Engineer: The target is the SRCR domain of mouse transmembrane protease serine 2: LYGQSFILQVYSSQRKAWYPVCQDDWSESYGRAACKDMGYKNNFYSSQGIPDQSGATSFMKLNVSSGNVDLYKKLYHSDSCSSRMVVSLRCIE

The starting binder is a nanobody: ELQLVESGGGLVQAGGSLTVSCAASGSTSLIDSMGWSRQAPGKERELVAEIDSGGDTKYADTVKGRFTISRDNAKNTLYLQMNSLKPEDTAMYYCAARLGRGSEFFTALYWGQGTQVTVSG

Predicted structure:
């Protein structure tokens, strides 16, 4: 049995709001990093793209050219998401 | 784990009123904000209303002045009071909760299974 799946959201300090993460360029290592940052201690997790069902008009997107090792610092606010898919995670306690 | 269970949906005539509710159980102390979205057949899900932990509310333009979101923190229950209902309000209404797990940058958003509201006209 694995944990309950959820839609990952990321805080934009510039916009002072939470946004879903666009699936474009997402990888499983980023899902692991997000789970660990949220305090999940188990190494087991899953990451999937799903259609955005929240009605969001803005997203956090990966800057694949960023050399930063911190996931949060690779993300930027965007009004578009080419895949129209958002990141869903399942993190295990 | 967090569980969200919607109830109170049903059939109502145009111009009528209905309250839907969402009971949260499990990891409820972590809830930062809650909201309602709706999905009509063949259409995309749209945000209806949100309420944060400070009580600040946000509404879709299509429901402003007719719908009121509220939250009873003691009962861990979210409400949506819907007045002056129109046939275009017919949809499955979904509860959502966002958890604050102590992360500065990341949070988890959860959905319920929905409750059907049908407005006949």
């Amino acid at each position: 049995l694995y944990g309950q799946s959820f839609i990952l959201q990321v805080y934009s300090s510039q916009r002072k709001a939470w946004y879903p993460v666009c699936q474009d360029d997402w990888s499983e290592s980023y899902g692991r990093a997000a789970c660990k940052d949220m305090g999940y201690k188990n190494n087991f997790y899953s990451s999937q793209g799903i259609p955005d069902q929240s009605g969001a008009t803005s997203f956090m997107k990966l800057n694949v050219s960023s050399g930063n090792v911190d996931l949060y610092k690779k993300l930027y606010h965007s009004d578009s998401c080419s895949s129209r898919m958002v990141v869903s995670l399942r993190c295990i306690e | 784990e967090l569980q969200l269970v919607e109830s109170g949906g049903g059939l109502v005539q145009a111009g009528g009123s209905l309250t839907v509710s969402c009971a949260a159980s499990g990891s409820t102390s972590l809830i930062d904000s809650m909201g309602w979205s709706r999905q009509a057949p063949g259409k995309e899900r749209e945000l209806v209303a949100e309420i944060d932990s400070g009580g600040d509310t946000k509404y879709a333009d299509t429901v402003k002045g007719r719908f009121t979101i509220s939250r009873d923190n003691a009962k861990n229950t979210l409400y949506l009071q819907m007045n002056s209902l129109k046939p275009e309000d017919t949809a499955m209404y979904y509860c959502a909760a966002r958890l604050g797990r102590g992360s500065e940058f990341f949070t988890a958003l959860y959905w319920g299974q929905g409750t059907q509201v049908t407005v006949s006209g």

Where do they meet?

Analyst: Every structure and outcome here is computed, and none is measured. Numbering runs sequentially along each chain, without an antibody scheme.

The binder mainly uses CDR3, where Phe105, Thr107 and Leu109 form backbone hydrogen bonds with a target strand at Tyr11, Gln9 and Ile7, respectively. Binder Phe106 sits among target Leu8, Val10 and the helical residues Asp37, Met38, Leu71 and Tyr72. Binder Arg101 forms a salt bridge with target Glu93, while binder Ala108 and Tyr110 rest against target Phe6.

Engineer: The starting design is the running best for the first round. Is Asp32→Ile/Phe106→Ile predicted to improve on it?

Analyst: No, it is roughly equal. In CDR1, Asp32 has no consistent contact, and Ile32 only grazes target Trp18. Ile106 keeps target Leu8, Asp37 and Met38 but loses Val10, Leu71 and Tyr72, while binder Phe105 gains contact with target Tyr11. The replacements come together, so neither can be called neutral alone. The running best stays.

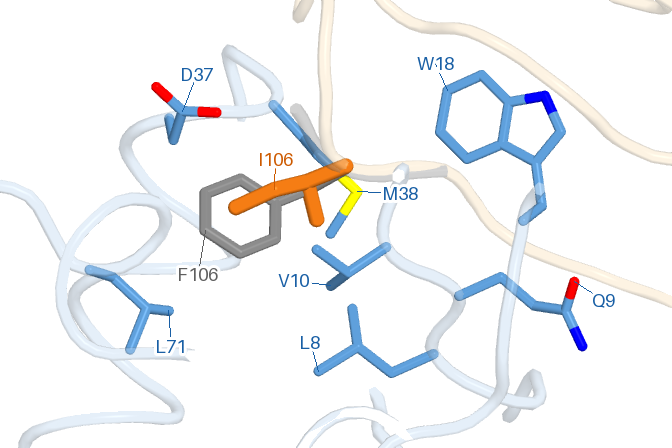
Phe106→Ile is shown with the old side chain in gray, the new in orange, and target residues including Leu8, Val10 and Met38 in blue. Only one of the repeated predictions is pictured each time, with dashes for its possible hydrogen bonds; only those that persist from model to model count as bonds in the text.

Engineer: Is Phe106→Asn/Ala108→Phe bad news for binding?

Analyst: Yes, it is predicted to be very bad news. The model cannot place this variant reliably, so there are no new contacts to describe. Asparagine puts a polar amide where a ring meets largely hydrophobic surroundings, and phenylalanine adds bulk beside target Phe6. Either or both could be responsible.

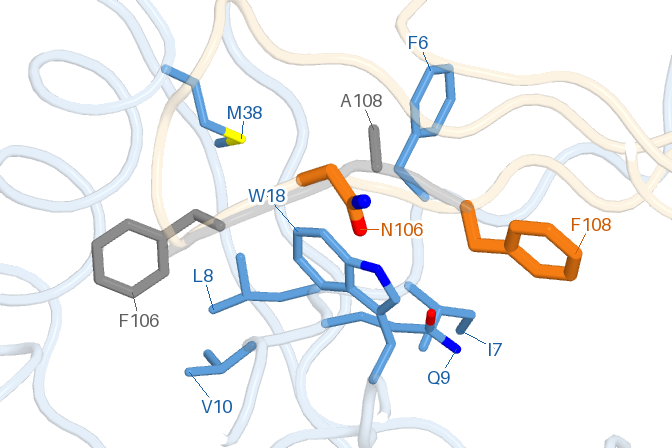
Phe106→Asn/Ala108→Phe is shown with target residues including Phe6, Leu8, Val10 and Met38.

Engineer: Would Ala108→Tyr hurt how the binder sticks?

Analyst: Yes, it is predicted to hurt badly. Tyrosine keeps alanine's contact with target Phe6, reaches Met38 and Leu89, and hydrogen bonds to the target backbone at Leu89 and Cys91. However, binder Arg98 loses its hydrogen bond to target Gln9, and binder Arg101 loses its bond to the target's Met38 backbone. The larger ring may fit only by disturbing the surrounding interface.

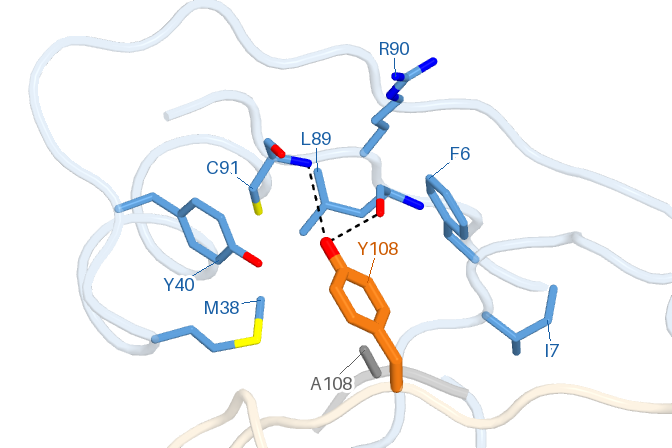
Ala108→Tyr is shown with target residues including Phe6, Met38, Leu89 and Cys91.

Engineer: How would Phe106→Gly change the interaction?

Analyst: It would weaken it greatly, according to the prediction. With no side chain to occupy the pocket between the target's strand and helices, Gly106 merely brushes target Gln9, Tyr11 and Trp18. The binder shifts, and its Arg101 loses target Met38, Tyr40 and Glu93. This suggests that the side chain at 106 helps position the whole loop.

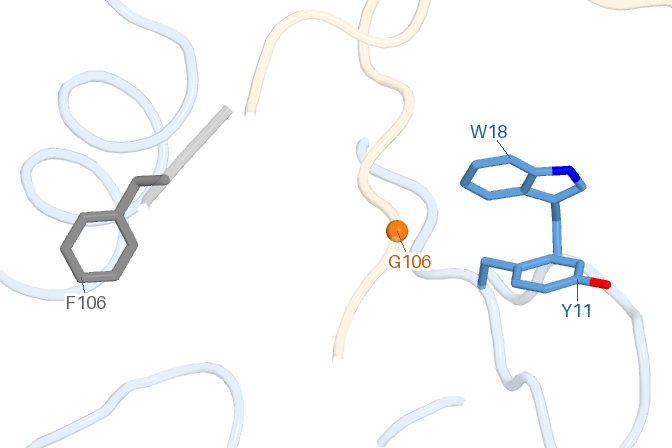
Phe106→Gly is shown with target Tyr11 and Trp18, the old binder superimposed on the new pose.

Engineer: Would you expect Ser103→Gly to loosen the hold?

Analyst: No, the predicted hold is about the same. Serine hydrogen bonds to target Asp37 and touches Met38, whereas glycine bonds to Asp37 backbone to backbone. Binder Phe106 gains a backbone hydrogen bond to target Asp37 and contact with Leu75, while binder Arg101 loses its bond to target Met38. These changes may offset each other, and serine stays.

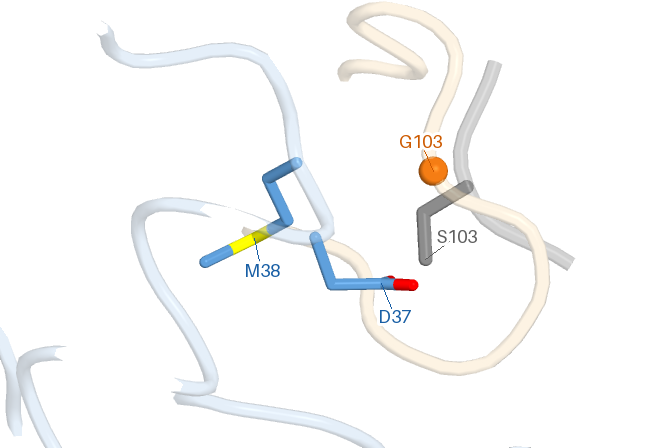
Ser103→Gly is shown with target Asp37 and Met38.

Engineer: Is Tyr110→Asp predicted to improve on the running best?

Analyst: No, it is a step backward. Tyrosine lies against target Gln4 and Phe6, but aspartate only skims Gln4, Ser5 and Phe6. Binder Arg101 also loses its hydrogen bond to target Met38. A short, negatively charged side chain probably covers this patch poorly.

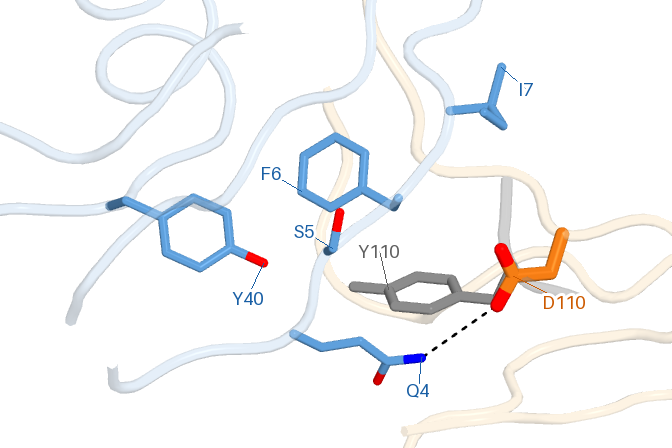
Tyr110→Asp is shown with target residues including Gln4, Ser5 and Phe6.

Engineer: Is Leu109→Asp/Tyr110→Ser bad news for the binder?

Analyst: Yes, predicted binding is far worse, and no dependable arrangement of the complex emerges. In the running best, Leu109 pairs with the backbone of target Ile7 and rests against Ile7 and Gln9, while Tyr110 covers target Gln4 and Phe6. Small polar replacements plausibly remove the packing that supports this strand pairing, though their effects cannot be separated.

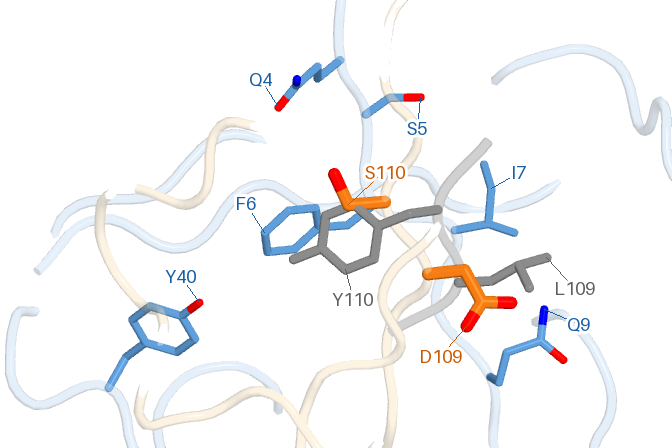
Leu109→Asp/Tyr110→Ser is shown with target residues including Gln4, Phe6, Ile7 and Gln9.

Engineer: Would Glu104→Ala hurt how it sticks?

Analyst: No, it is predicted to help, and this variant becomes the running best. Both glutamate and alanine make only glancing contact with target Tyr11 and Trp18, so the contacts do not explain the gain.

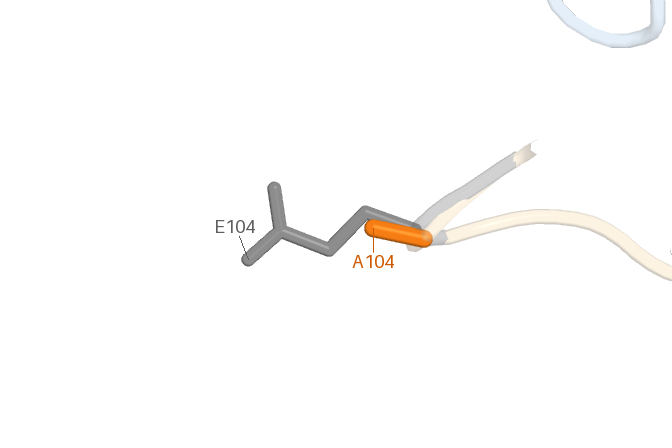
Glu104→Ala is shown with no target residue near enough to draw.

Engineer: With Ala104 in place, how would Phe106→Leu change the interaction?

Analyst: It is predicted to weaken it sharply. Leucine retains target Val10, Ala34, Asp37 and Met38 but loses Leu8, Leu71 and Tyr72. Binder Arg101 trades its hydrogen bond to target Met38 for simple contact, binder Ser103 settles against target Asp37, and binder Leu109 loses its packing against target Ile7. Leucine is hydrophobic, but in this version of the loop it may fill too little of the pocket.

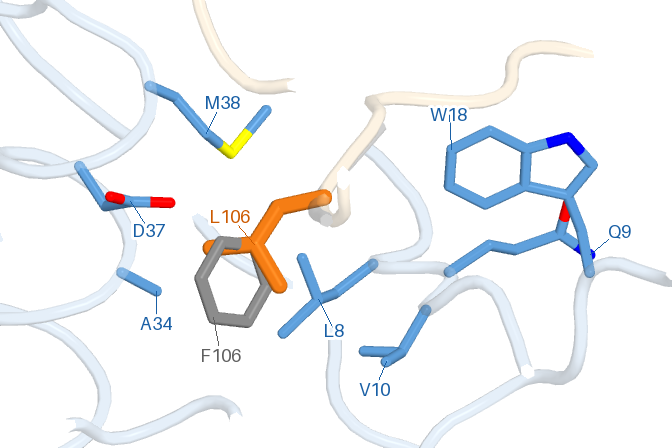
Phe106→Leu is shown with target residues including Leu8, Val10, Ala34 and Met38.

Engineer: Would you expect Thr107→Ala to loosen the hold?

Analyst: No, the predicted hold tightens, and Ala107 joins Ala104 in the running best. Alanine preserves the backbone hydrogen bond with target Gln9 and the contact with Trp18, giving up only the packing against Gln9. Threonine's hydroxyl and branch seem dispensable, and a smaller side chain may sit more easily there.

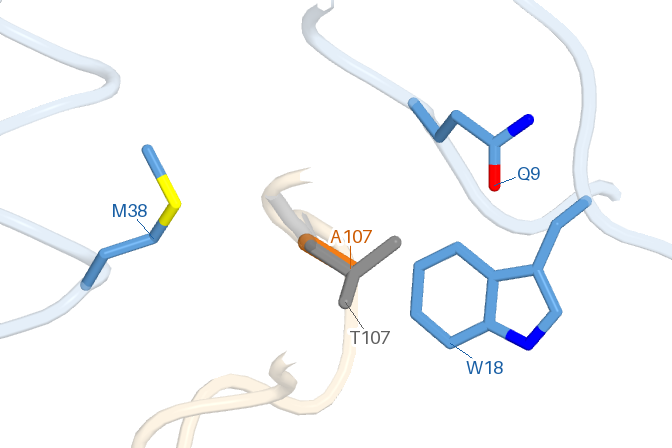
Thr107→Ala is shown with target Gln9, Trp18 and Met38.

Engineer: Is Gly100→Arg/Ala104→Glu predicted to be an improvement?

Analyst: Yes, an improvement, and it becomes the running best. Gly100 has no lasting contact, whereas Arg100 lies against target Trp18. Arginine's long chain and flat, charged tip suit an aromatic surface. Position 104 returns to glutamate and still only grazes target Tyr11 and Trp18. The arginine contact is a plausible cause, but this round does not isolate it.

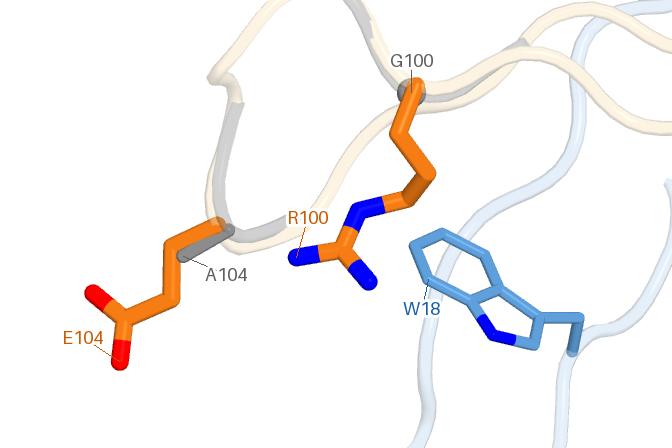
Gly100→Arg/Ala104→Glu is shown with target Trp18.

Engineer: The binder now carries Arg100, Glu104 and Ala107. Is Phe106→Leu bad news here?

Analyst: No, it is predicted to be neither good nor bad, so Phe106 stays. Leucine again loses target Leu71 and Tyr72, but this time holds Leu8 along with Val10, Ala34, Asp37 and Met38. The surrounding loop may now seat it better. The cost of a replacement evidently depends on the sequence around it.

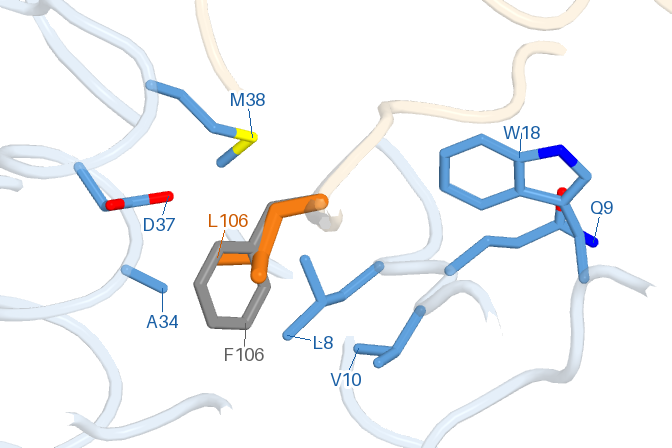
Phe106→Leu is shown with target residues including Leu8, Val10, Asp37 and Met38.

Engineer: Would Arg101→Lys hurt binding?

Analyst: No, the prediction shows no real effect. Lysine preserves the salt bridge with target Glu93 and the contact with Tyr40, while its hydrogen bond goes to the target backbone at Gly39 instead of Met38. Either long, positive side chain appears to serve, and arginine stays.

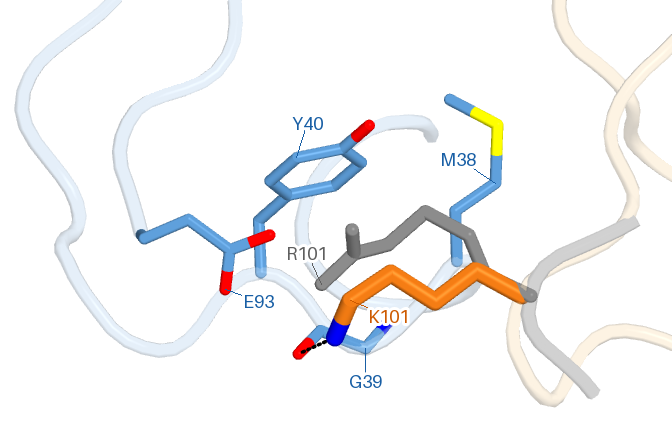
Arg101→Lys is shown with target Met38, Gly39, Tyr40 and Glu93.

Engineer: How would Tyr110→Lys change the interaction?

Analyst: It is expected to leave it much the same. Like tyrosine, lysine lies along target Gln4 and Phe6, and it adds hydrogen bonds to Gln4 and the Ser5 backbone. Its long carbon chain probably supplies coverage that aspartate cannot, so reach may matter more than aromaticity, although charge could also contribute. The running best keeps tyrosine.

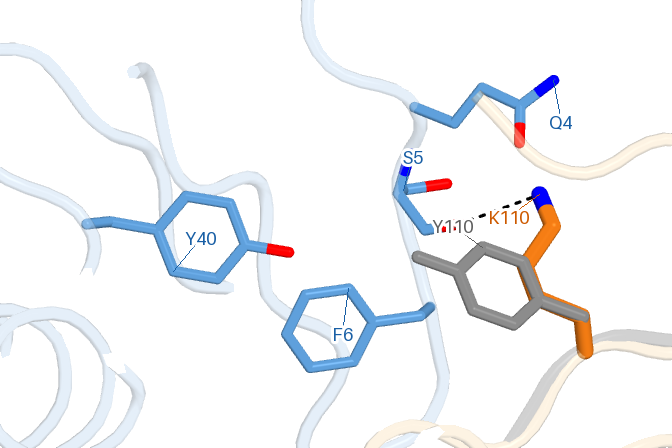
Tyr110→Lys is shown with target Gln4, Ser5, Phe6 and Tyr40.

Engineer: Would you expect Ser103→Lys to loosen the hold?

Analyst: No, the modelled hold is essentially unchanged, and serine stays. Serine hydrogen bonds to target Asp37 and touches both Asp37 and Met38. Lysine loses Met38 but remains against Asp37, bonding backbone to backbone without a salt bridge. Together with the glycine variant, this suggests that the main chain can maintain the link.

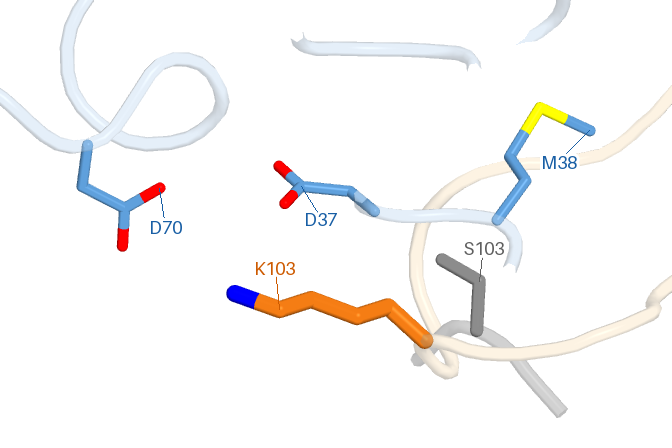
Ser103→Lys is shown with target Asp37, Met38 and Asp70.

Engineer: Is Phe105→Ser predicted to improve on the running best?

Analyst: No, it is roughly equal and is not carried forward. Serine keeps both the backbone hydrogen bond with target Tyr11 and the contact with Tyr72. This position seems to depend more on its backbone than on a ring.

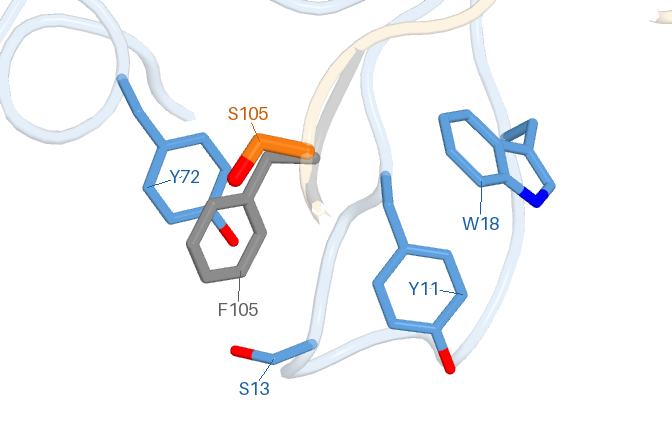
Phe105→Ser is shown with target Tyr11, Ser13, Trp18 and Tyr72.

Engineer: Which design ranks highest overall?

Analyst: The one that differs from the start by Gly100→Arg/Thr107→Ala: ELQLVESGGGLVQAGGSLTVSCAASGSTSLIDSMGWSRQAPGKERELVAEIDSGGDTKYADTVKGRFTISRDNAKNTLYLQMNSLKPEDTAMYYCAARLRRGSEFFAALYWGQGTQVTVSG

Its predicted binding is far better than the starting design's, and its interface is modelled with confidence. Binder Arg98, Arg100 and Ala107 all meet target Trp18. In the binder's framework, Glu1 and Leu2 still contact target Gln4, Arg45 reaches target Gln53 and Ser54, and Trp111 also touches Ser54.

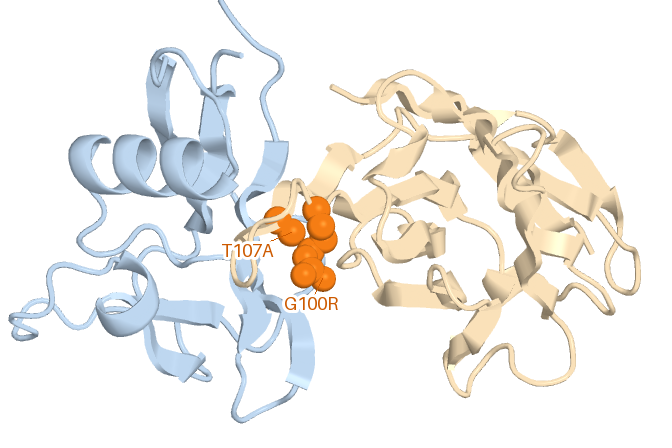
The whole final complex is shown with the target in pale blue, the binder in pale orange, and side chains that differ from the start as orange spheres.

Engineer: What does this target want from a binder?

Analyst: The predictions favor a CDR3 whose backbone at 105, 107 and 109 pairs with the target strand, with a substantial hydrophobic side chain at 106. Phenylalanine is the most dependable choice there, while isoleucine and leucine keep pace in particular sequence settings.

They also favor alanine at 107 and 108, a long positive residue at 101 facing target Glu93, and tyrosine or lysine at 110 across target Gln4 and Phe6. Leucine at 109 and arginine at 100 look useful, though the evidence comes from paired replacements. Positions 103 and 105 tolerate the alternatives tried, and the preference at 104 remains unexplained.

The predictions argue against glycine at 106, a bulky ring at 108 and aspartate at 110, as well as the combinations Phe106→Asn/Ala108→Phe and Leu109→Asp/Tyr110→Ser.